The target is an Lrp/AsnC family transcriptional regulator from Paracoccus, or possibly one domain of it. Its binding site includes a strand, a neighbouring helix and the chain's C-terminal stretch.

Target sequence: MSDTTDRRILRQLLADPSIPNPELAERAGVTPASLWRRLERMRETGVIRAIESRIDWRKLGYEVQVSLRFTLDKTEPRAFDDFMAAARKVPEVTEIQTFLGSVDLRLSVIARDMAHWQQLYRDSILTLPHVSDSDALMLVSTIKDVQELPI

The starting design, a 64-residue minibinder, is the first reference: DKKKKELRKFAKEFLKEWAKFLKEVEVYEGKDGDEIYLRMTPKQMKKFFKMYNKIEKIMAALAQ

Computed backbone of the complex, before any changes:
């Protein structure tokens, strides 16, 4: 369901698909936080679809792809800022998305192989600050190895 | 030859353990049916790593 503000956002995106979010928020007359929530809702409901080419990380040698969901400690005023600062330092994090609700953030993560993912998970993911809950949705690149087993 | 027999017996037992683990985690198929996703808590992820490392060792030993 779109309202008048959502329609203003969409008109600006159609006019300039590469508009930076700060400028989009200004032209649509919303705060950056409100813009983020509305864009995420539109992506989840299918109002906005990614038409752009996406990088095929497997062709670049990255066999592991994981989507991580996090819920942060809401009693800590610095939780979001500290988490974001730490997450931005991880080169293997290719995308950071923020949400309103029970899930606060989602990270897209790539790794070359399972050994790299194990090290990254231990050293860079489990050490992210202010996490109260998390889970992972992992694309299992080892499906090819499992399919080679006589089962 | 006896060494390979014991390794295959170990591999069969490990595959039963692996199947039990997969019943515990949430498994999703991709839209095209050629992608499998596992949804795991941190505890389940650590267990997955341990089991994956065992598979690699078994496969390496069988290839010799």
């Amino acid at each position: 369901m779109s309202d008048t503000t959502d329609r203003r956002i969409l008109r600006q995106l159609l006019a300039d698909p590469s508009i930076p979010n700060p400028e989009l928020a200004e032209r649509a007359g919303v705060t950056p936080a409100s813009l983020w929530r509305r864009l995420e809702r539109m992506r989840e409901t299918g109002v906005i679809r990614a038409i752009e080419s996406r990088i095929d990380w497997r062709k670049l040698g990255y066999e592991v792809q994981v989507s991580l969901r996090f819920t942060l400690d809401k009693t800590e005023p610095r939780a979001f800022d500290d988490f974001m600062a730490a997450a931005r330092k991880v080169p293997e994090v290719t995308e950071i998305q923020t949400f309103l609700g029970s899930v606060d953030l989602r990270l897209s993560v790539i790794a070359r192989d399972m050994a790299h993912w194990q090290q990254l998970y231990r050293d860079s993911i489990l050490t992210l600050p202010h996490v109260s809950d998390s889970d992972a949705l992992m694309l299992v690149s080892t499906i090819k190895d499992v399919q080679e087993l006589p089962i | 030859d006896k060494k390979k027999k014991e390794l295959r017996k170990f591999a069969k037992e490990f595959l039963k353990e692996w199947a039990k683990f997969l019943k515990e985690v949430e498994v999703y198929e991709g839209k095209d049916g050629d992608e499998i996703y596992l949804r795991m808590t941190p505890k389940q992820m650590k267990k997955f790593f341990k089991m994956y490392n065992k598979i690699e060792k078994i496969m390496a030993a069988l290839a010799q």

All structures and effects on binding here are computed, not measured. Substitutions are always in the binder, and each variant is compared with the reference, the best design so far.

## Variant 1

What do I36V, Y37W and M40Y do to the binder's second strand? Ile36 and Met40 form backbone hydrogen bonds with target Val140 and Ala136, while Tyr37 lies against target Leu137, Met138 and Leu139.

Prediction: The ranking is essentially unchanged, so the reference stays. Both backbone bonds persist, and Trp37 also reaches target Val66 and Ser67. Strand pairing relies on main-chain atoms, which may explain the tolerance.

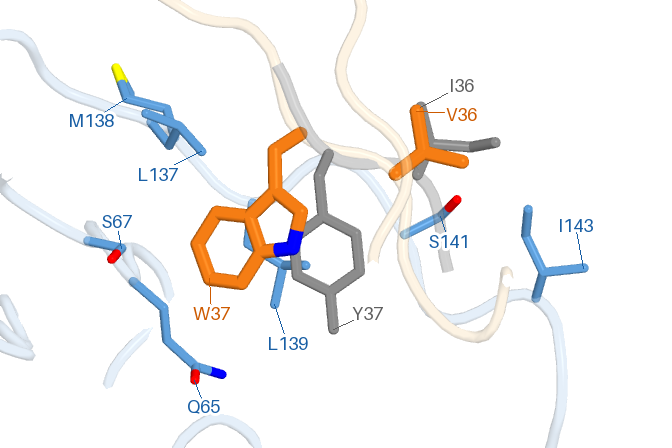
Y37W and I36V near target Leu137, Leu139 and Ile143, with old side chains gray, new ones orange and target residues blue. Dashes in these pictures mark polar contacts in a single prediction; the discussion ignores those that don't recur across predictions.

## Variant 2

How does L38P fare? Leu38, in the same strand, bonds to the backbone of target Met138 and touches target Val140.

Prediction: A large loss, with no reliable pose. Proline lacks an amide hydrogen and fits poorly within strands, so it probably disrupts the pairing.

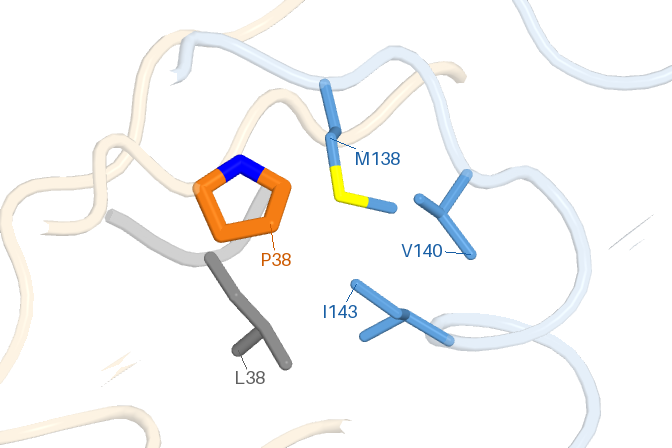
L38P beside target Met138, Val140 and Ile143.

## Variant 3

What follows from I55Y? Ile55, in the second helix, has no lasting contact with the target.

Prediction: The substitution is predicted to stabilize the complex and enters the reference. Tyr55 meets target Val146, suggesting that its longer aromatic side chain spans a gap isoleucine cannot.

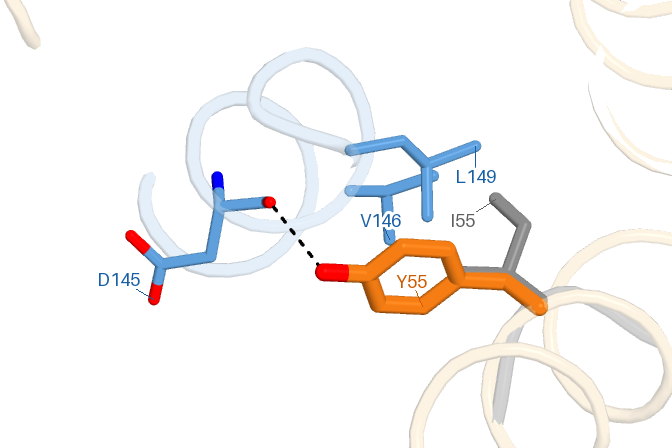
I55Y near target Asp145, Val146 and Leu149.

## Variant 4

What about L15I, K31D and N53D? Leu15 in the first helix grazes target Leu149, the loop residue Lys31 grazes target Ile19, and Asn53 in the second helix hydrogen-bonds to target Gln118.

Prediction: This variant ranks lower. The pose moves, Ile15 and Asp31 make no regular contact, and Asp53 only brushes Gln118. The lost hydrogen bond is one plausible cause.

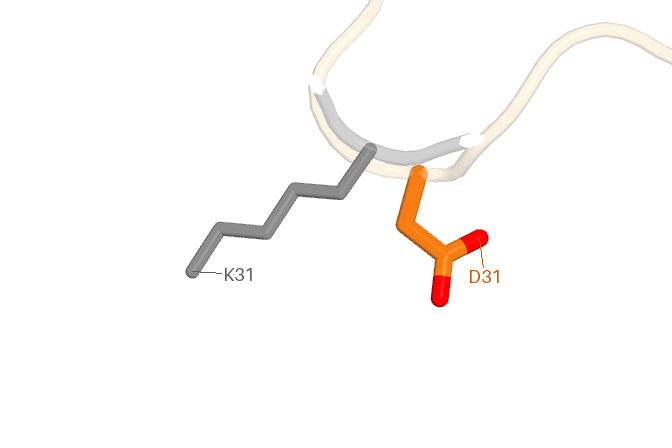
K31D, with no target residue close enough to draw.

## Variant 5

What if K31D and N53D come with E29D and L62F? Glu29 and Leu62 have no stable target contacts, while Lys31 skims target Ile19 and Asn53 bonds to target Gln118.

Prediction: A loss relative to the reference. None of the new residues holds a contact. Aspartate lacks asparagine's hydrogen-bond donor, which may matter, but both variants with N53D also carry K31D.

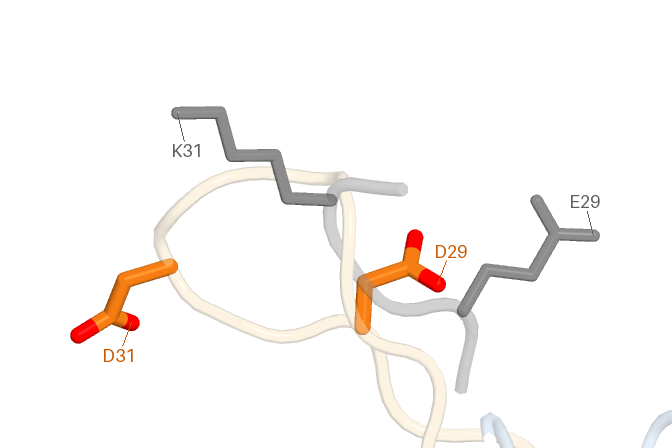
K31D and E29D, with no target residue within drawing range.

## Variant 6

How do D34K, E35S, Y37L and L62F combine? In the loop, Asp34 makes a backbone hydrogen bond to target Lys144, and Glu35 touches target Leu139. Tyr37 covers target Leu137 through Leu139, and Leu62 has no regular partner.

Prediction: A gain, and all four substitutions join the reference. Lys34 loses the bond, Ser35 adds target Ser141, and Leu37 keeps Leu137 and Leu139. Phe62 reaches target Pro150, and binder Arg8 meets target Ile151. Wider coverage of the nonpolar tail may help, though no substitution is isolated.

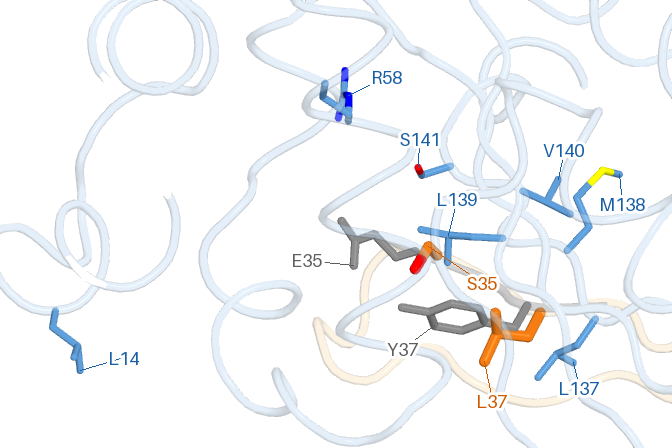
Y37L and E35S near target Leu137, Leu139 and Ser141.

## Variant 7

Does K2E matter? Lys2, at the start of the first helix, has no persistent target contact.

Prediction: The variant ranks level with the reference, which stays. Glu2 also lacks a partner, probably explaining why the charge reversal is tolerated.

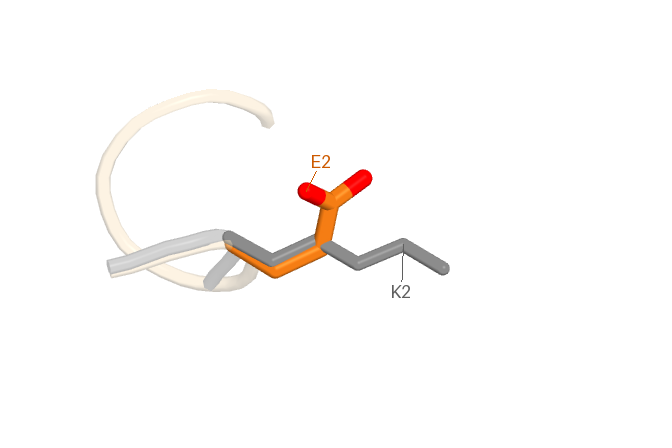
K2E, with no target residue near enough to show.

## Variant 8

What comes of F14E, L37W and L38R? Phe14 in the first helix rests on target Val146, Leu37 on target Leu137 and Leu139, and Leu38 on target Val140.

Prediction: The set is predicted to destabilize the complex. The pose shifts, Glu14 loses Val146, and Arg38 keeps its backbone bond but loses Val140. Since variant 1 tolerates Trp37, the charges facing nonpolar surface are likelier culprits.

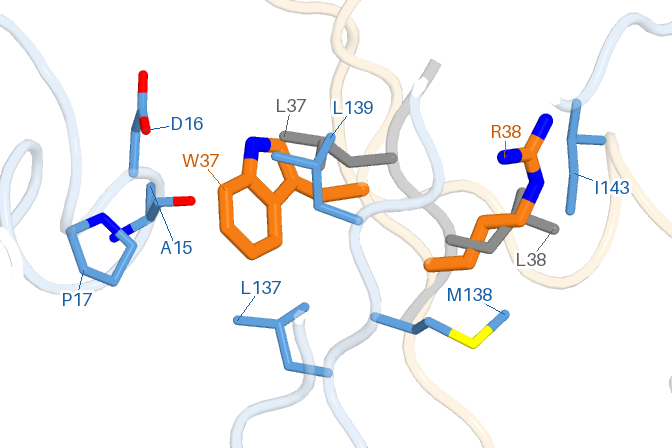
L37W and L38R near target Leu137, Met138 and Leu139.

## Variant 9

Where do R8G, I36A, L37F and Y52L lead? Arg8 touches target Ile151, Ile36 pairs with target Val140, Leu37 contacts target Leu137 and Leu139, and Tyr52 lies against target Met114 and Ile143.

Prediction: The variant ranks far lower. Phe37 adds contacts, but Gly8 loses Ile151 and Leu52 exchanges Ile143 for Ile151. Binder Phe14, Leu15 and Trp18 also lose partners, suggesting that the smaller side chains unsettle the first helix.

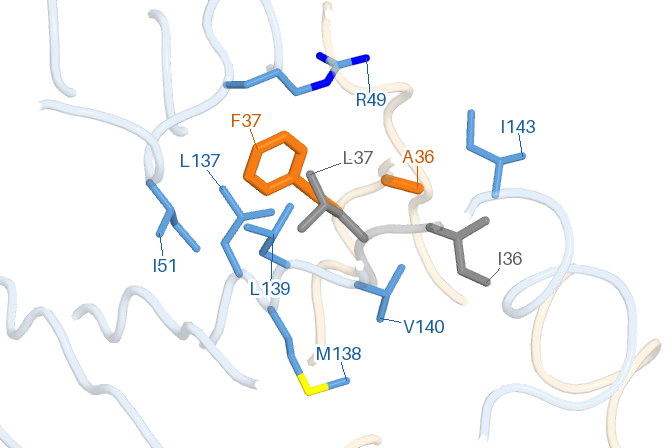
L37F and I36A near target Arg49, Ile51, Leu137 and Val140.

## Variant 10

What is the effect of G30P? Gly30 sits in the loop between the binder's strands, without a regular target contact.

Prediction: No appreciable change, and Gly30 stays. Pro30 has no partner either, so unlike proline at position 38, it presumably leaves the pairing with the target alone.

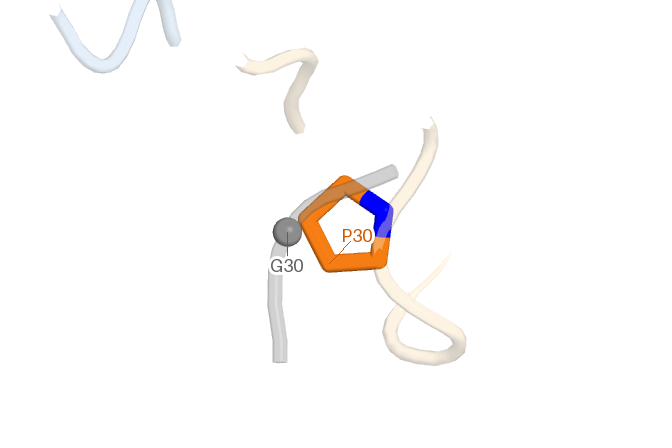
G30P, with no target residue close enough to appear.

## Variant 11

How do L15P, R39E, Y55M and F62H fare? Leu15, Tyr55 and Phe62 together cover target Asp145, Val146 and Leu149 through Ile151. Arg39, in the second strand, forms a salt bridge with target Asp135, close to target Arg69.

Prediction: A loss. Pro15 and His62 lose contact, Met55 keeps only Val146, and Glu39 puts a negative charge beside Asp135. Reduced packing, repulsion and a proline-strained helix could all contribute.

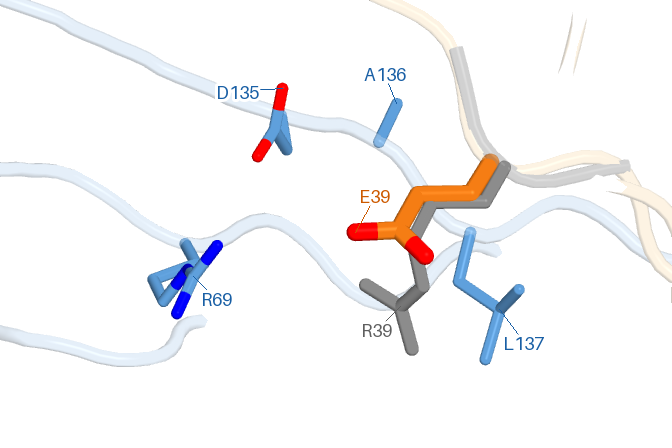
R39E near target Arg69, Asp135 and Leu137.

## Variant 12

What happens with R39Q, F49N and M59V? Arg39 pairs with target Asp135. In the second helix, Phe49 nestles against target Trp117, Gln118 and Tyr121, and Met59 touches target Leu149.

Prediction: The combination is predicted to destabilize the complex greatly, leaving no dependable pose. Putting a small polar residue against the aromatic patch is a likely cost, though the other substitutions may share responsibility.

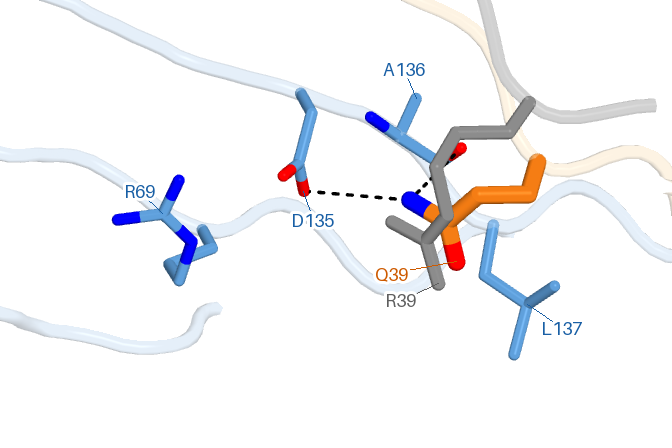
R39Q beside target Arg69 and Asp135.

## Variant 13

What do Y28Q, S35K and R39K change? Tyr28 in the first strand touches target Leu137, Ser35 meets target Leu139 and Ser141, and Arg39 bridges to target Asp135.

Prediction: The ranking holds about steady, and the reference stands. Gln28 loses Leu137, Lys35 approaches the like charge of target Arg58, and Lys39 touches Asp135 without a salt bridge. Neither that bridge nor the Tyr28 contact appears essential.

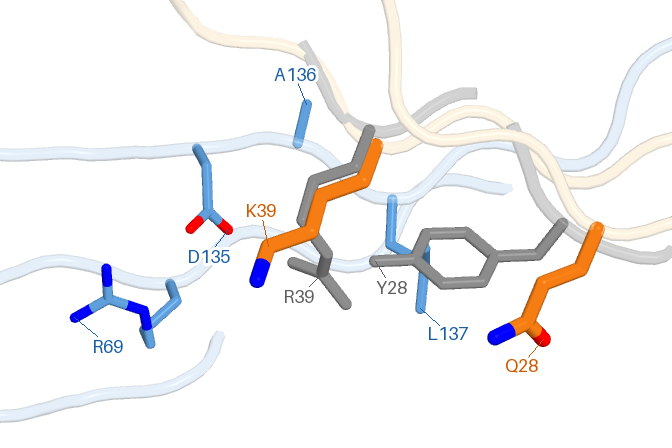
R39K and Y28Q, with target Arg69, Asp135 and Leu137.

## Variant 14

How do K31E, I36L and K46L compare with the reference? Lys31 now has no regular partner, Ile36 bonds to the backbone of target Val140, and Lys46 in the second helix grazes target Leu126.

Prediction: This variant ranks higher and becomes the reference. Leu36 keeps the bond and adds target Ile143, Leu46 settles against target Tyr121 and Arg122, and Glu31 has no partner. The leucines probably bury more nonpolar surface, but their contributions are not separated.

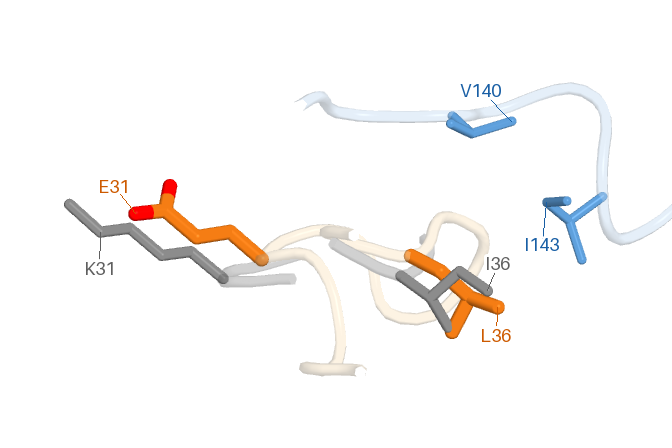
I36L and K31E, with target Val140 and Ile143.

## Variant 15

What results from F48L, Y52F and Y55L in the second helix? Phe48 contacts target Met114, Met138 and Val140, Tyr52 touches target Met114, and Tyr55 spans target Asp145, Val146 and Leu149.

Prediction: A large loss. Phe52 keeps Met114, but Leu48 loses Val140 and Leu55 only brushes target Leu149 and Pro150. Binder Arg8 and Leu15 also lose contacts. Leucine seems too small to replace these rings, consistent with variant 3.

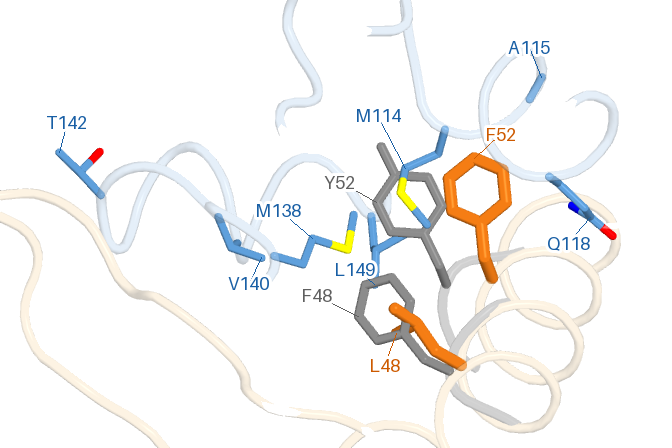
F48L and Y52F near target Met114, Met138 and Val140.

## Variant 16

What about Y28F, F49W and Y55M? Tyr28 touches target Leu137, Phe49 sits against target Trp117, Gln118 and Tyr121, and Tyr55 covers target Asp145, Val146 and Leu149.

Prediction: The variant ranks far lower. Phe28 keeps Leu137, while Met55 retains only Val146. Trp49 adds target Met114, but binder Leu46 loses Tyr121 and Asn53 loses its bond to Gln118. Tryptophan may crowd its neighbours while methionine underfills its site.

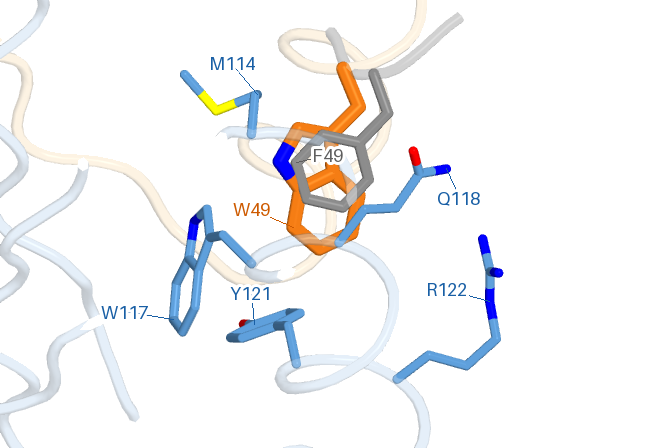
F49W among target Met114, Trp117, Gln118 and Tyr121.

## What the predictions favor

Variant 14 is the best overall and ranks far above the start, with a confidently predicted interface. It carries K31E, D34K, E35S, I36L, Y37L, K46L, I55Y and L62F.

Final sequence: DKKKKELRKFAKEFLKEWAKFLKEVEVYEGEDGKSLLLRMTPKQMLKFFKMYNKYEKIMAAFAQ

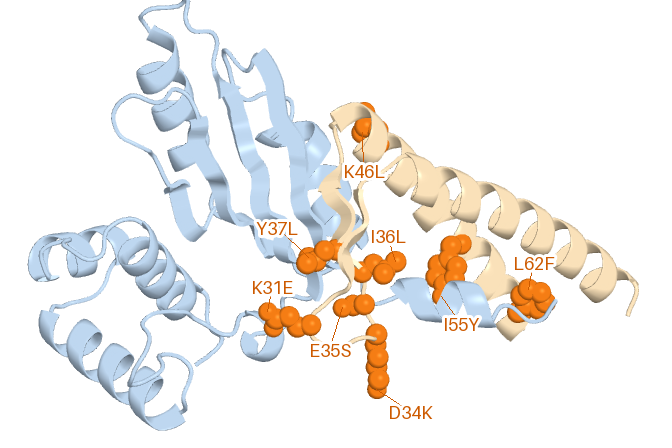
The final complex, target pale blue and binder pale orange, with side chains that differ from the start as orange spheres.

The predictions favor a strand whose positions 36, 38 and 40 pair with the backbone of target Val140, Met138 and Ala136, with nonpolar side chains from 36 to 38. Around target Met114 through Arg122, they favor Leu46, Phe48, Phe49, Tyr52 and a hydrogen-bonding Asn53. The target's tail suits large hydrophobic or aromatic residues: Phe14, Leu15, Trp18, Met59, Phe62 and Tyr55, the only improvement tested alone. Position 39 accepts arginine or lysine beside target Asp135, while positions 2 and 30 tolerate the changes tried.

The predictions argue most directly against proline in the paired strand. On evidence from combined substitutions, they also disfavor charges against nonpolar patches, acids at 39 or 53, smaller replacements for the second helix's aromatics, and tryptophan at 49.